Student: How does a nanobody grip a site where charged and greasy side chains sit together, spread over a helix, a loop and a strand? The target is a bacterial HTH asnC-type domain-containing protein.

Target sequence: MDAIDKKILTILQSRARIKKSEMARELKLPQTTLRERVRRLEESGVIKNYRAVIDPEKIGMAVQALVAITLDRHESSDIRSFEKGIKTIPNIKACYHLSGRFDYMLHVVAKDLQQLGDLVKVGITSLPDFGRCETYLVFSEVESARTWPFEDQNG

Starting nanobody: QWQLVESGGGLVQAGGSLRLSCTASGFTVSTYLTGWYRQTAGNEREWVAFILTDGRTNYADSVKGRFTISRDNAKNTVYLQMNSLKPEDTAVYYCAARKFSNPFVVEPIKYWGQGTPVTVSS

A model of the two together, with the target as the first chain:
């Protein structure tokens, strides 16, 4: 991956719907060269997919929480059953398998505290091998860099 | 001293009904999230139904519309009414209780019953 590819990725991370003609002009590339480079980044899997980023509050998901889970596992347990159950719950936006004192951290969204409570008390506690959880309400998201850093190659 | 005792299991034909009972001693059942799990041979225990302290209920998809959980506070007892039973409902049924230590923490299940076997024949 060269300096030109890094510039393409930098643009696409924030302006995924940019027209190829406009991107080619900004990068001072022929459009055919740009299209070929983008195609290779997509086919190689460097660009995994394109998705809309939705503001959860504007679709009525006013509550966010992180739910830290410890499983009650024994020798015959299969963690894939837990993970499969996680995938059936649409309010769970992300699930991270962790090292440390918790086995998983869930990012959950809900329309209100009652729905969050029901999700935790019933939905999550019903998952295979569920042991214990702790819920941390998200008061706000502190803005961070949303783009992957690339080394500057002075190109 | 602290106990959950299940009863009401047995053999029943497909399409039949059973009512399981779970009686608590040593603690007040209405102050716990109480429910039923079941386990078939060679498999993990799976949840069946819960009743919350405020009386709200929830059910596994496989039993919705056929099973009803309820609580009698005077008898310190939780019931599972199982209707339209199917052979796949065959399992050992366990009563379980857990508490929330505060509104943000769900504790592990503290009390398990001994289990009551249910067999549904075709």

Tutor: It has to cover nonpolar surface while finding partners for the polar groups it takes away from water. All structures and binding outcomes here are computed estimates, not measurements. Numbering runs sequentially along each chain, with no antibody scheme. Each step edits the baseline, meaning the best nanobody so far.

Student: Should I expect L33K/R98K/F104V to leave binding intact, or change it?

Tutor: Change it for the worse, by prediction. In the baseline, binder Phe104 lies against target Thr135 and Leu137, while binder Arg98 rests on target Phe130 and hydrogen-bonds to the Gly131 backbone. Binder Leu33 only grazes target Lys121. The variant has no reliable pose, so lost packing and repulsion between lysines are only possibilities.

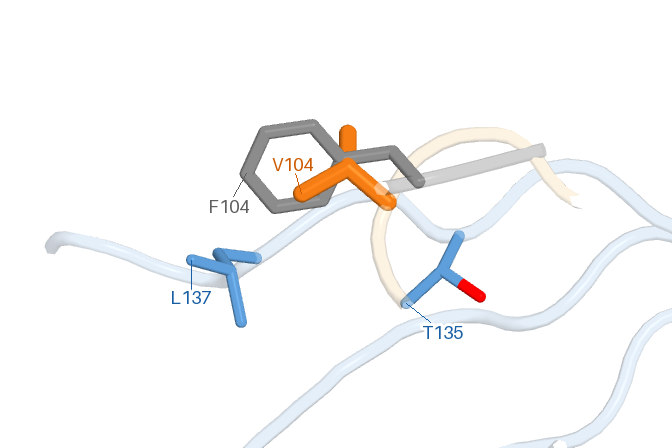
F104V beside target Thr135 and Leu137, with the old side chain gray, the new one orange and target residues blue. These views use one predicted model apiece and draw its polar contacts as dashes; the text counts only contacts that most of the models share.

Student: Does the R56W/F104N variant bind more tightly than the baseline?

Tutor: No, it is predicted to bind far less tightly. Binder Arg56 forms a salt bridge with target Asp118, which tryptophan cannot do, and asparagine lacks the broad nonpolar face of binder Phe104. Either loss could matter, but the new contacts are uncertain.

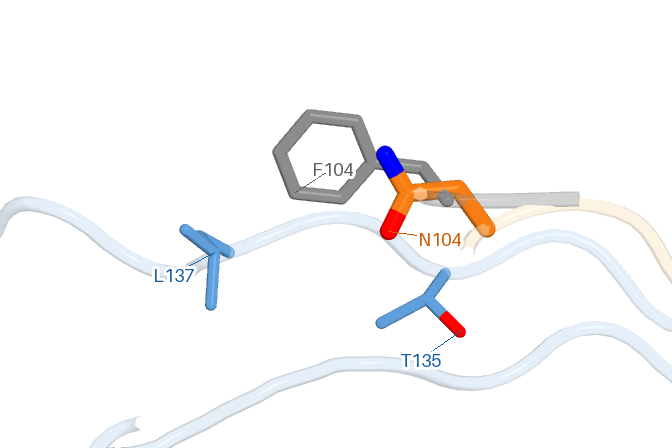
F104N beside target Thr135 and Leu137.

Student: Suppose someone swaps in F104H/V106S. Is that an upgrade?

Tutor: No, a large predicted downgrade. Binder Phe104 and Val106 make backbone hydrogen bonds with target Thr135 and Cys133 respectively, like a neighboring strand. The valine also touches target Thr125 and Phe130. The variant cannot be placed with confidence, but more polar side chains plausibly shelter that pairing less well.

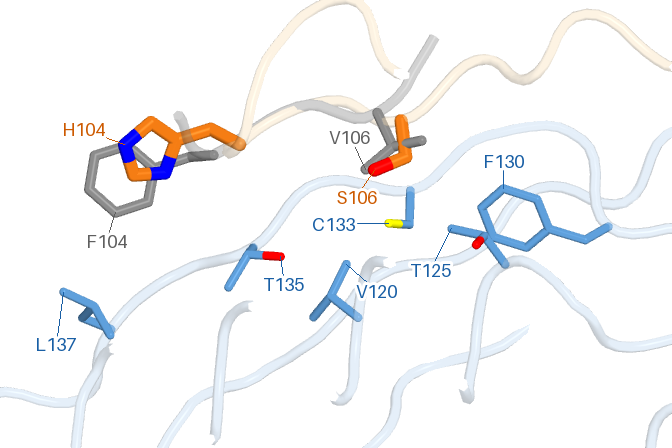
F104H/V106S with target Phe130, Cys133, Thr135 and Leu137.

Student: Would V105Y/P108Y change binding?

Tutor: Yes, for the worse in the model. Binder Val105 sits against target Glu134, and binder Pro108 against target Arg132. Two tyrosines add bulk and remove proline's restraint on the CDR3 loop, which may disturb its fit, though no dependable structure shows this.

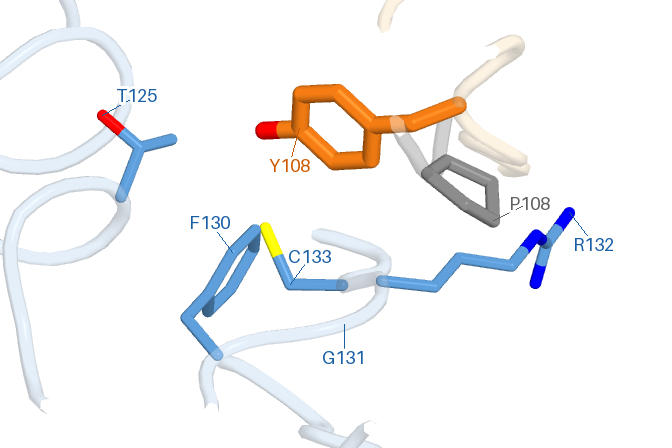
P108Y laid onto the earlier design's pose, near target Phe130, Gly131 and Arg132.

Student: Does N58V/R98F give a tighter hold?

Tutor: No, a looser one is expected. Binder Asn58 touches target Val122, where valine seems a reasonable partner, but phenylalanine cannot replace the hydrogen bond from binder Arg98 to target Gly131. With the pose unresolved, that is a suspected cause only.

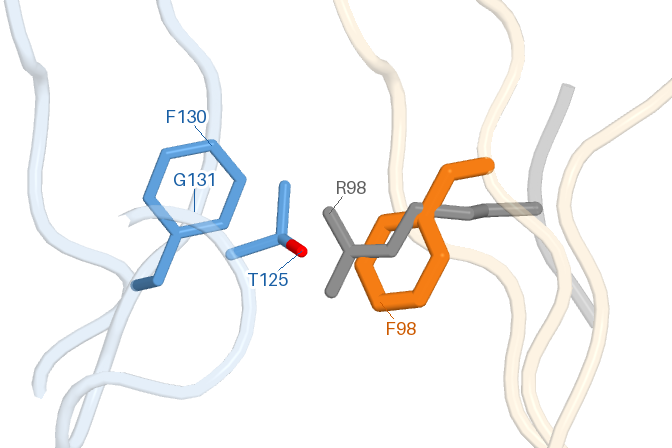
R98F near target Thr125, Phe130 and Gly131.

Student: Would L52Y/F100E be an upgrade?

Tutor: No, a predicted downgrade. Binder Leu52 and Phe100 both lean on target Lys121. Glutamate might seem a natural partner for lysine, but no trustworthy pose emerges, and the contacts do not explain the loss.

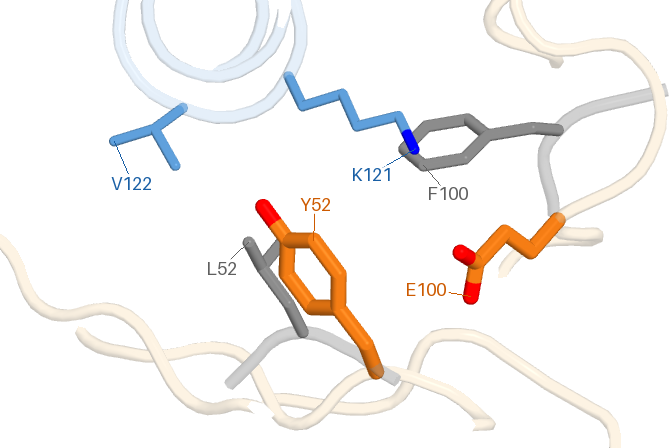
L52Y/F100E beside target Lys121 and Val122.

Student: Should I expect F100Y/N102S to leave binding intact?

Tutor: Expect a change for the better, so both edits enter the baseline. Binder Tyr100 lies against target Lys121 as phenylalanine does, and binder position 102 has no steady contact before or after. Binder Arg56 is no longer close to that lysine's like charge, which may help, but neither edit can take sole credit.

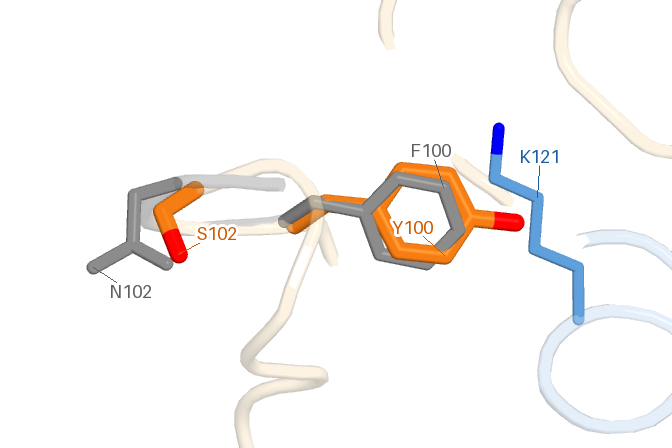
F100Y/N102S with target Lys121.

Student: Does F50V/N58F bind more tightly than this baseline?

Tutor: Yes, more tightly by prediction, and both edits carry forward. In CDR2, binder position 50 shrinks, keeping target Val122 and giving up target Ser126. Binder Phe58 brings a ring to the same valine, and framework Trp47 now reaches it too. A better nonpolar enclosure may explain the gain, even though binder Glu44 comes near the like charge of target Asp78.

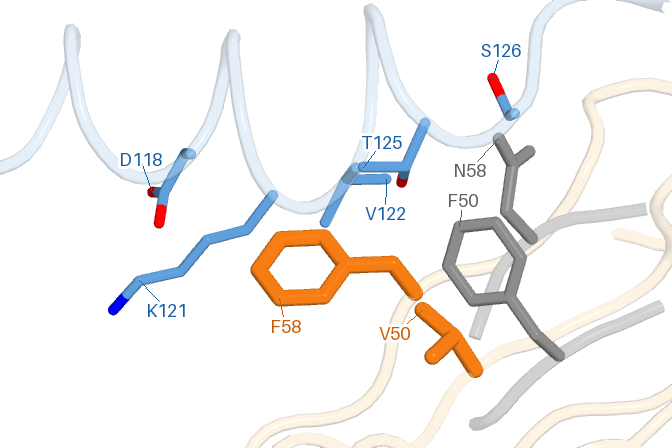
F50V/N58F with target Val122, Thr125 and Ser126.

Student: Suppose L52M/F104R goes in. Is that an upgrade?

Tutor: No, a steep computed downgrade, with no clear pose. Binder Leu52 only brushes target Val122 in this baseline, so suspicion falls more on replacing binder Phe104. Arginine would bring a charge to the greasy side chain of target Leu137.

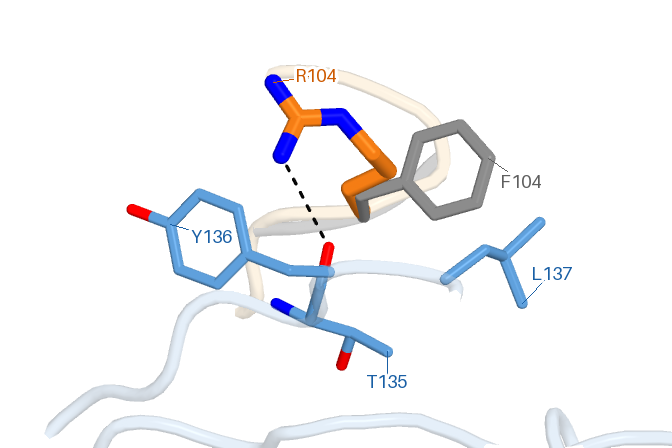
F104R beside target Thr135, Tyr136 and Leu137.

Student: Would R98V/Y100L/E107D preserve binding or alter it?

Tutor: Alter it, much for the worse in the prediction. Valine cannot make the side-chain hydrogen bond to target Gly131, leucine removes the ring against target Lys121, and aspartate shortens the acid that bridges to target Arg132. Any could contribute, since the variant's placement is uncertain.

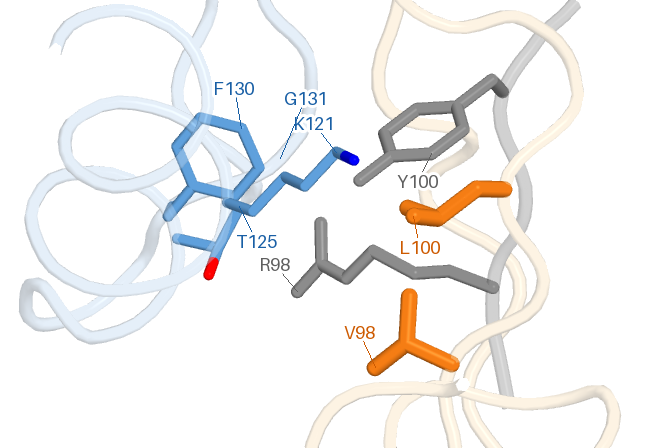
R98V/Y100L with target Lys121, Phe130 and Gly131.

Student: Is R98L/F104N a tighter binder than the baseline?

Tutor: No, it is modelled as far weaker. Leucine gives up the hydrogen bond to target Gly131, and asparagine removes the ring covering target Thr135 and Leu137. This may loosen both ends of the contact along the target strand, although no firm pose confirms it.

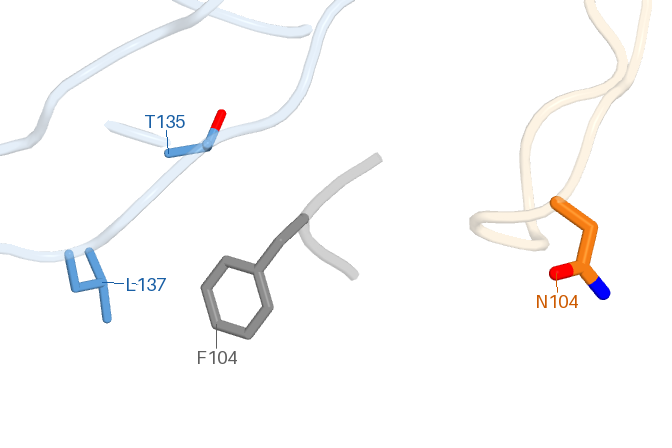
F104N laid onto the earlier design's pose, beside target Thr135 and Leu137.

Student: Would swapping in R98P/Y100F/V106I improve things?

Tutor: No, a large downgrade is predicted, and the new contacts are unknown. Phenylalanine at binder position 100 already fits against target Lys121 in the starting design. Likelier causes are proline, which removes arginine's hydrogen bond and constrains the backbone, or isoleucine's extra bulk beside target Phe130 and Cys133.

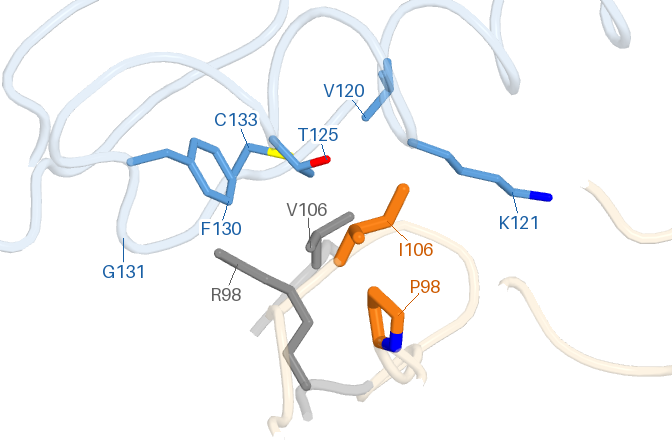
R98P/V106I with target Phe130, Gly131 and Cys133.

Student: Should V106Y/P108I leave binding as it is?

Tutor: No, expect it to get much worse. Binder Tyr106 keeps the backbone bond to target Cys133 but trades target Phe130 for Val120. Binder position 108 moves from target Gly131 and Arg132 to Thr125 and Phe130. Binder Arg98 loses both its usual contacts and bonds to the backbone of target Thr125 instead. Other contacts appear at target Lys121, but apparently do not make up for the rearrangement.

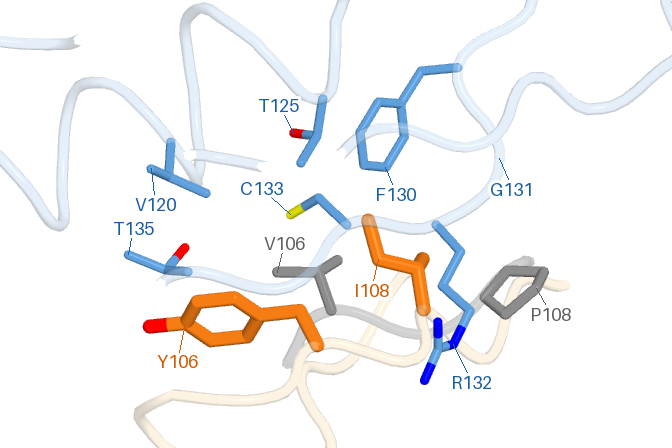
V106Y/P108I with target Val120, Thr125, Phe130, Arg132 and Cys133.

Student: Does F58M/V106H tighten binding?

Tutor: No, predicted binding is far weaker. Methionine replaces the ring against target Val122, and histidine puts a larger, polar group where valine meets target Phe130 and Cys133. Crowding is plausible, though the variant has no convincing pose.

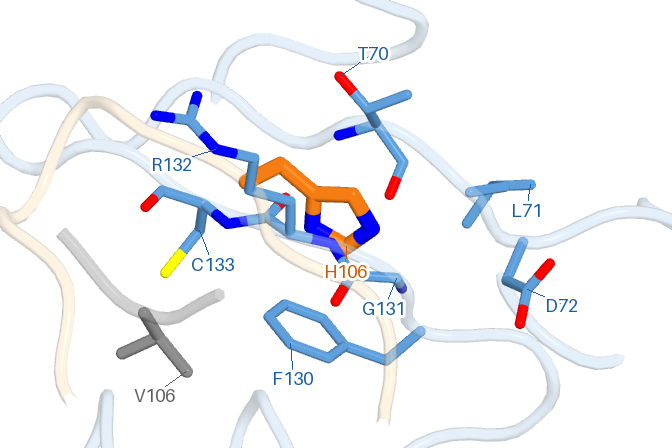
V106H laid onto the earlier design's pose, near target Phe130, Arg132 and Cys133.

Student: Suppose someone introduces L33D/T34I/Y100D. Is that an upgrade?

Tutor: Yes, a predicted upgrade, and all three edits join the baseline. Binder Leu33 in CDR1 has no steady contact and binder Tyr100 rests against target Lys121, whereas both aspartates form salt bridges with that lysine. Binder position 34 makes no steady contact either way.

Binder Ser101 also gains a backbone hydrogen bond to the lysine, and binder Pro103 reaches target Gly117. Binder Glu44 meets target Ser77 and loses its like-charge approach to Asp78, while binder Val105 leaves target Glu134. Charge pairing is the likely benefit, but the loss with L52Y/F100E suggests that reach or neighboring residues matter too.

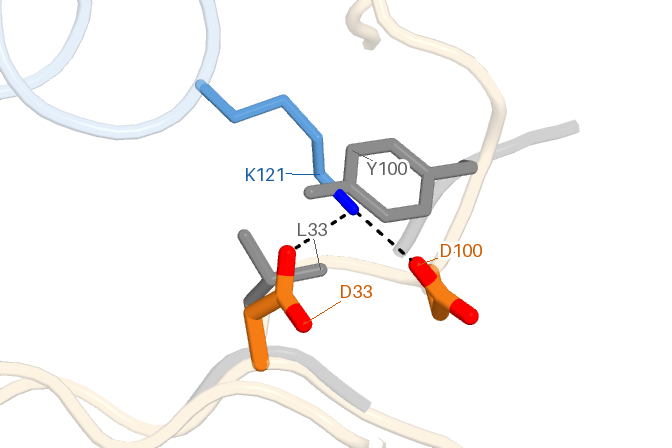
L33D/Y100D beside target Lys121, with the old binder laid onto the new pose.

Student: Should I expect R98T/P103L to change binding?

Tutor: Yes, greatly for the worse in the model. Binder Thr98 loses arginine's contacts with target Phe130 and Gly131. Binder Pro103 nestles against target Gly117, Val120 and Lys121 on the helix; leucine meets target Leu116, Val120 and Thr135 instead, keeping the backbone bond to that threonine. Binder Ser101 also loses its bond to target Lys121, so the damage seems to spread along the loop.

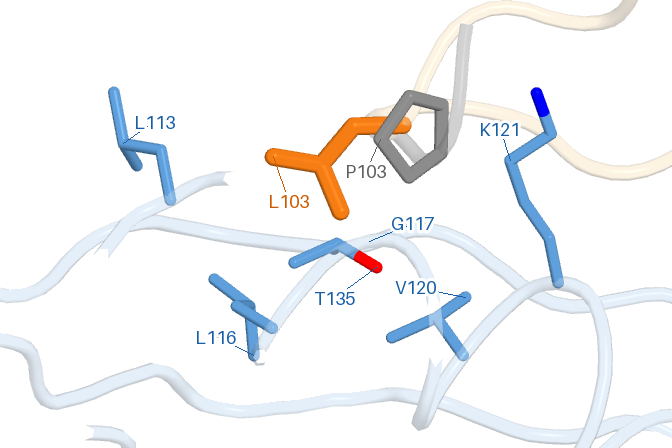
P103L with target Leu116, Gly117, Val120, Lys121 and Thr135.

Student: Does P103N/V106L bind more tightly than the baseline?

Tutor: No, far less tightly by prediction. Binder Asn103 keeps none of proline's steady contacts. Binder Leu106 holds on to target Cys133 but exchanges target Phe130 for Val120 and Lys121. The pose shifts and binder Ser101 loses its hydrogen bond, suggesting that the compact original residues help seat the loop.

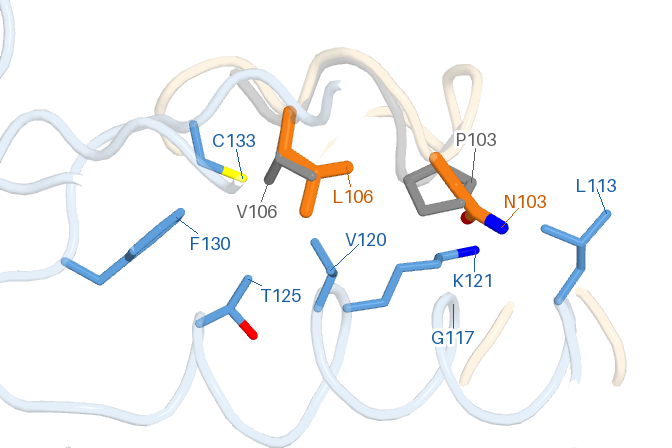
P103N/V106L with target Gly117, Val120, Lys121, Phe130 and Cys133.

Student: Would S101W/P103T/E107W be an upgrade?

Tutor: No, a large computed downgrade. Binder Trp101 spreads over target Leu116, Gly117, Lys121 and Thr135 but lacks the backbone bond to the lysine. Binder Thr103 has no steady contact, and binder Trp107 lies against target Arg132 without a salt bridge. The added surface apparently cannot replace those specific interactions.

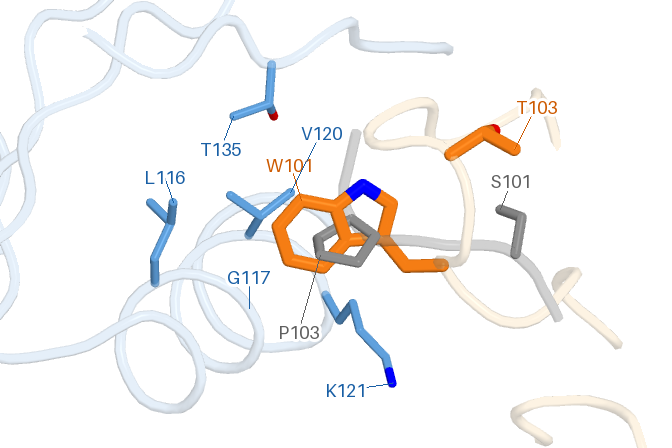
S101W/P103T with target Leu116, Gly117, Val120, Lys121 and Thr135.

Student: Which design comes out best overall?

Tutor: The one carrying L33D/T34I/F50V/N58F/F100D/N102S relative to the start. Its predicted binding is far better than the starting nanobody's, and its interface is modelled with confidence.

Final sequence: QWQLVESGGGLVQAGGSLRLSCTASGFTVSTYDIGWYRQTAGNEREWVAVILTDGRTFYADSVKGRFTISRDNAKNTVYLQMNSLKPEDTAVYYCAARKDSSPFVVEPIKYWGQGTPVTVSS

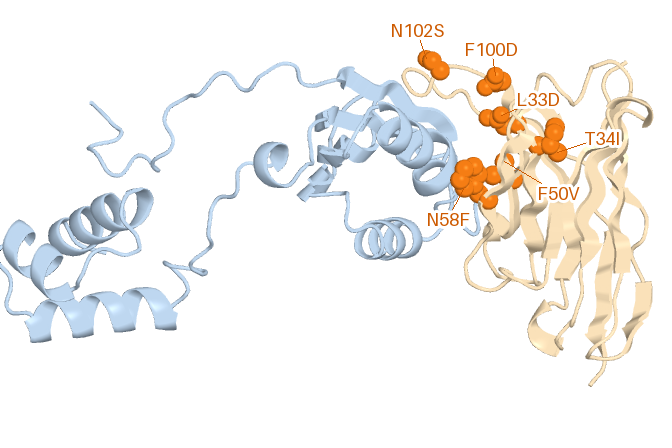
The final complex, with the target pale blue, the binder pale orange and side chains that differ from the start as orange spheres.

Student: So what does this target want from a binder?

Tutor: At the helix, the predictions favor aspartates at binder positions 33 and 100 around target Lys121, with binder Arg56 paired to target Asp118. They also favor a nonpolar cluster of binder Trp47, Val50, Leu52 and Phe58 around target Val122.

Along the strand, they favor keeping CDR3's backbone pairing and the side chains around it. That means compact binder Pro103 against the neighboring helix, aromatic binder Phe104 over target Thr135 and Leu137, and small, nonpolar binder Val106 beside target Phe130 and Cys133. Binder Arg98 supplies a long hydrogen-bond donor for target Gly131, while binder Glu107 and Pro108 meet target Arg132.

Because the edits come in groups, each position's preference remains an inference. Still, every variant that replaces binder Arg98, Pro103, Phe104 or Val106 is predicted to bind worse, so avoid disturbing them, especially with extra bulk or polarity at 106. The predictions favor leaving that core alone and matching charge and nonpolar surface around the helix.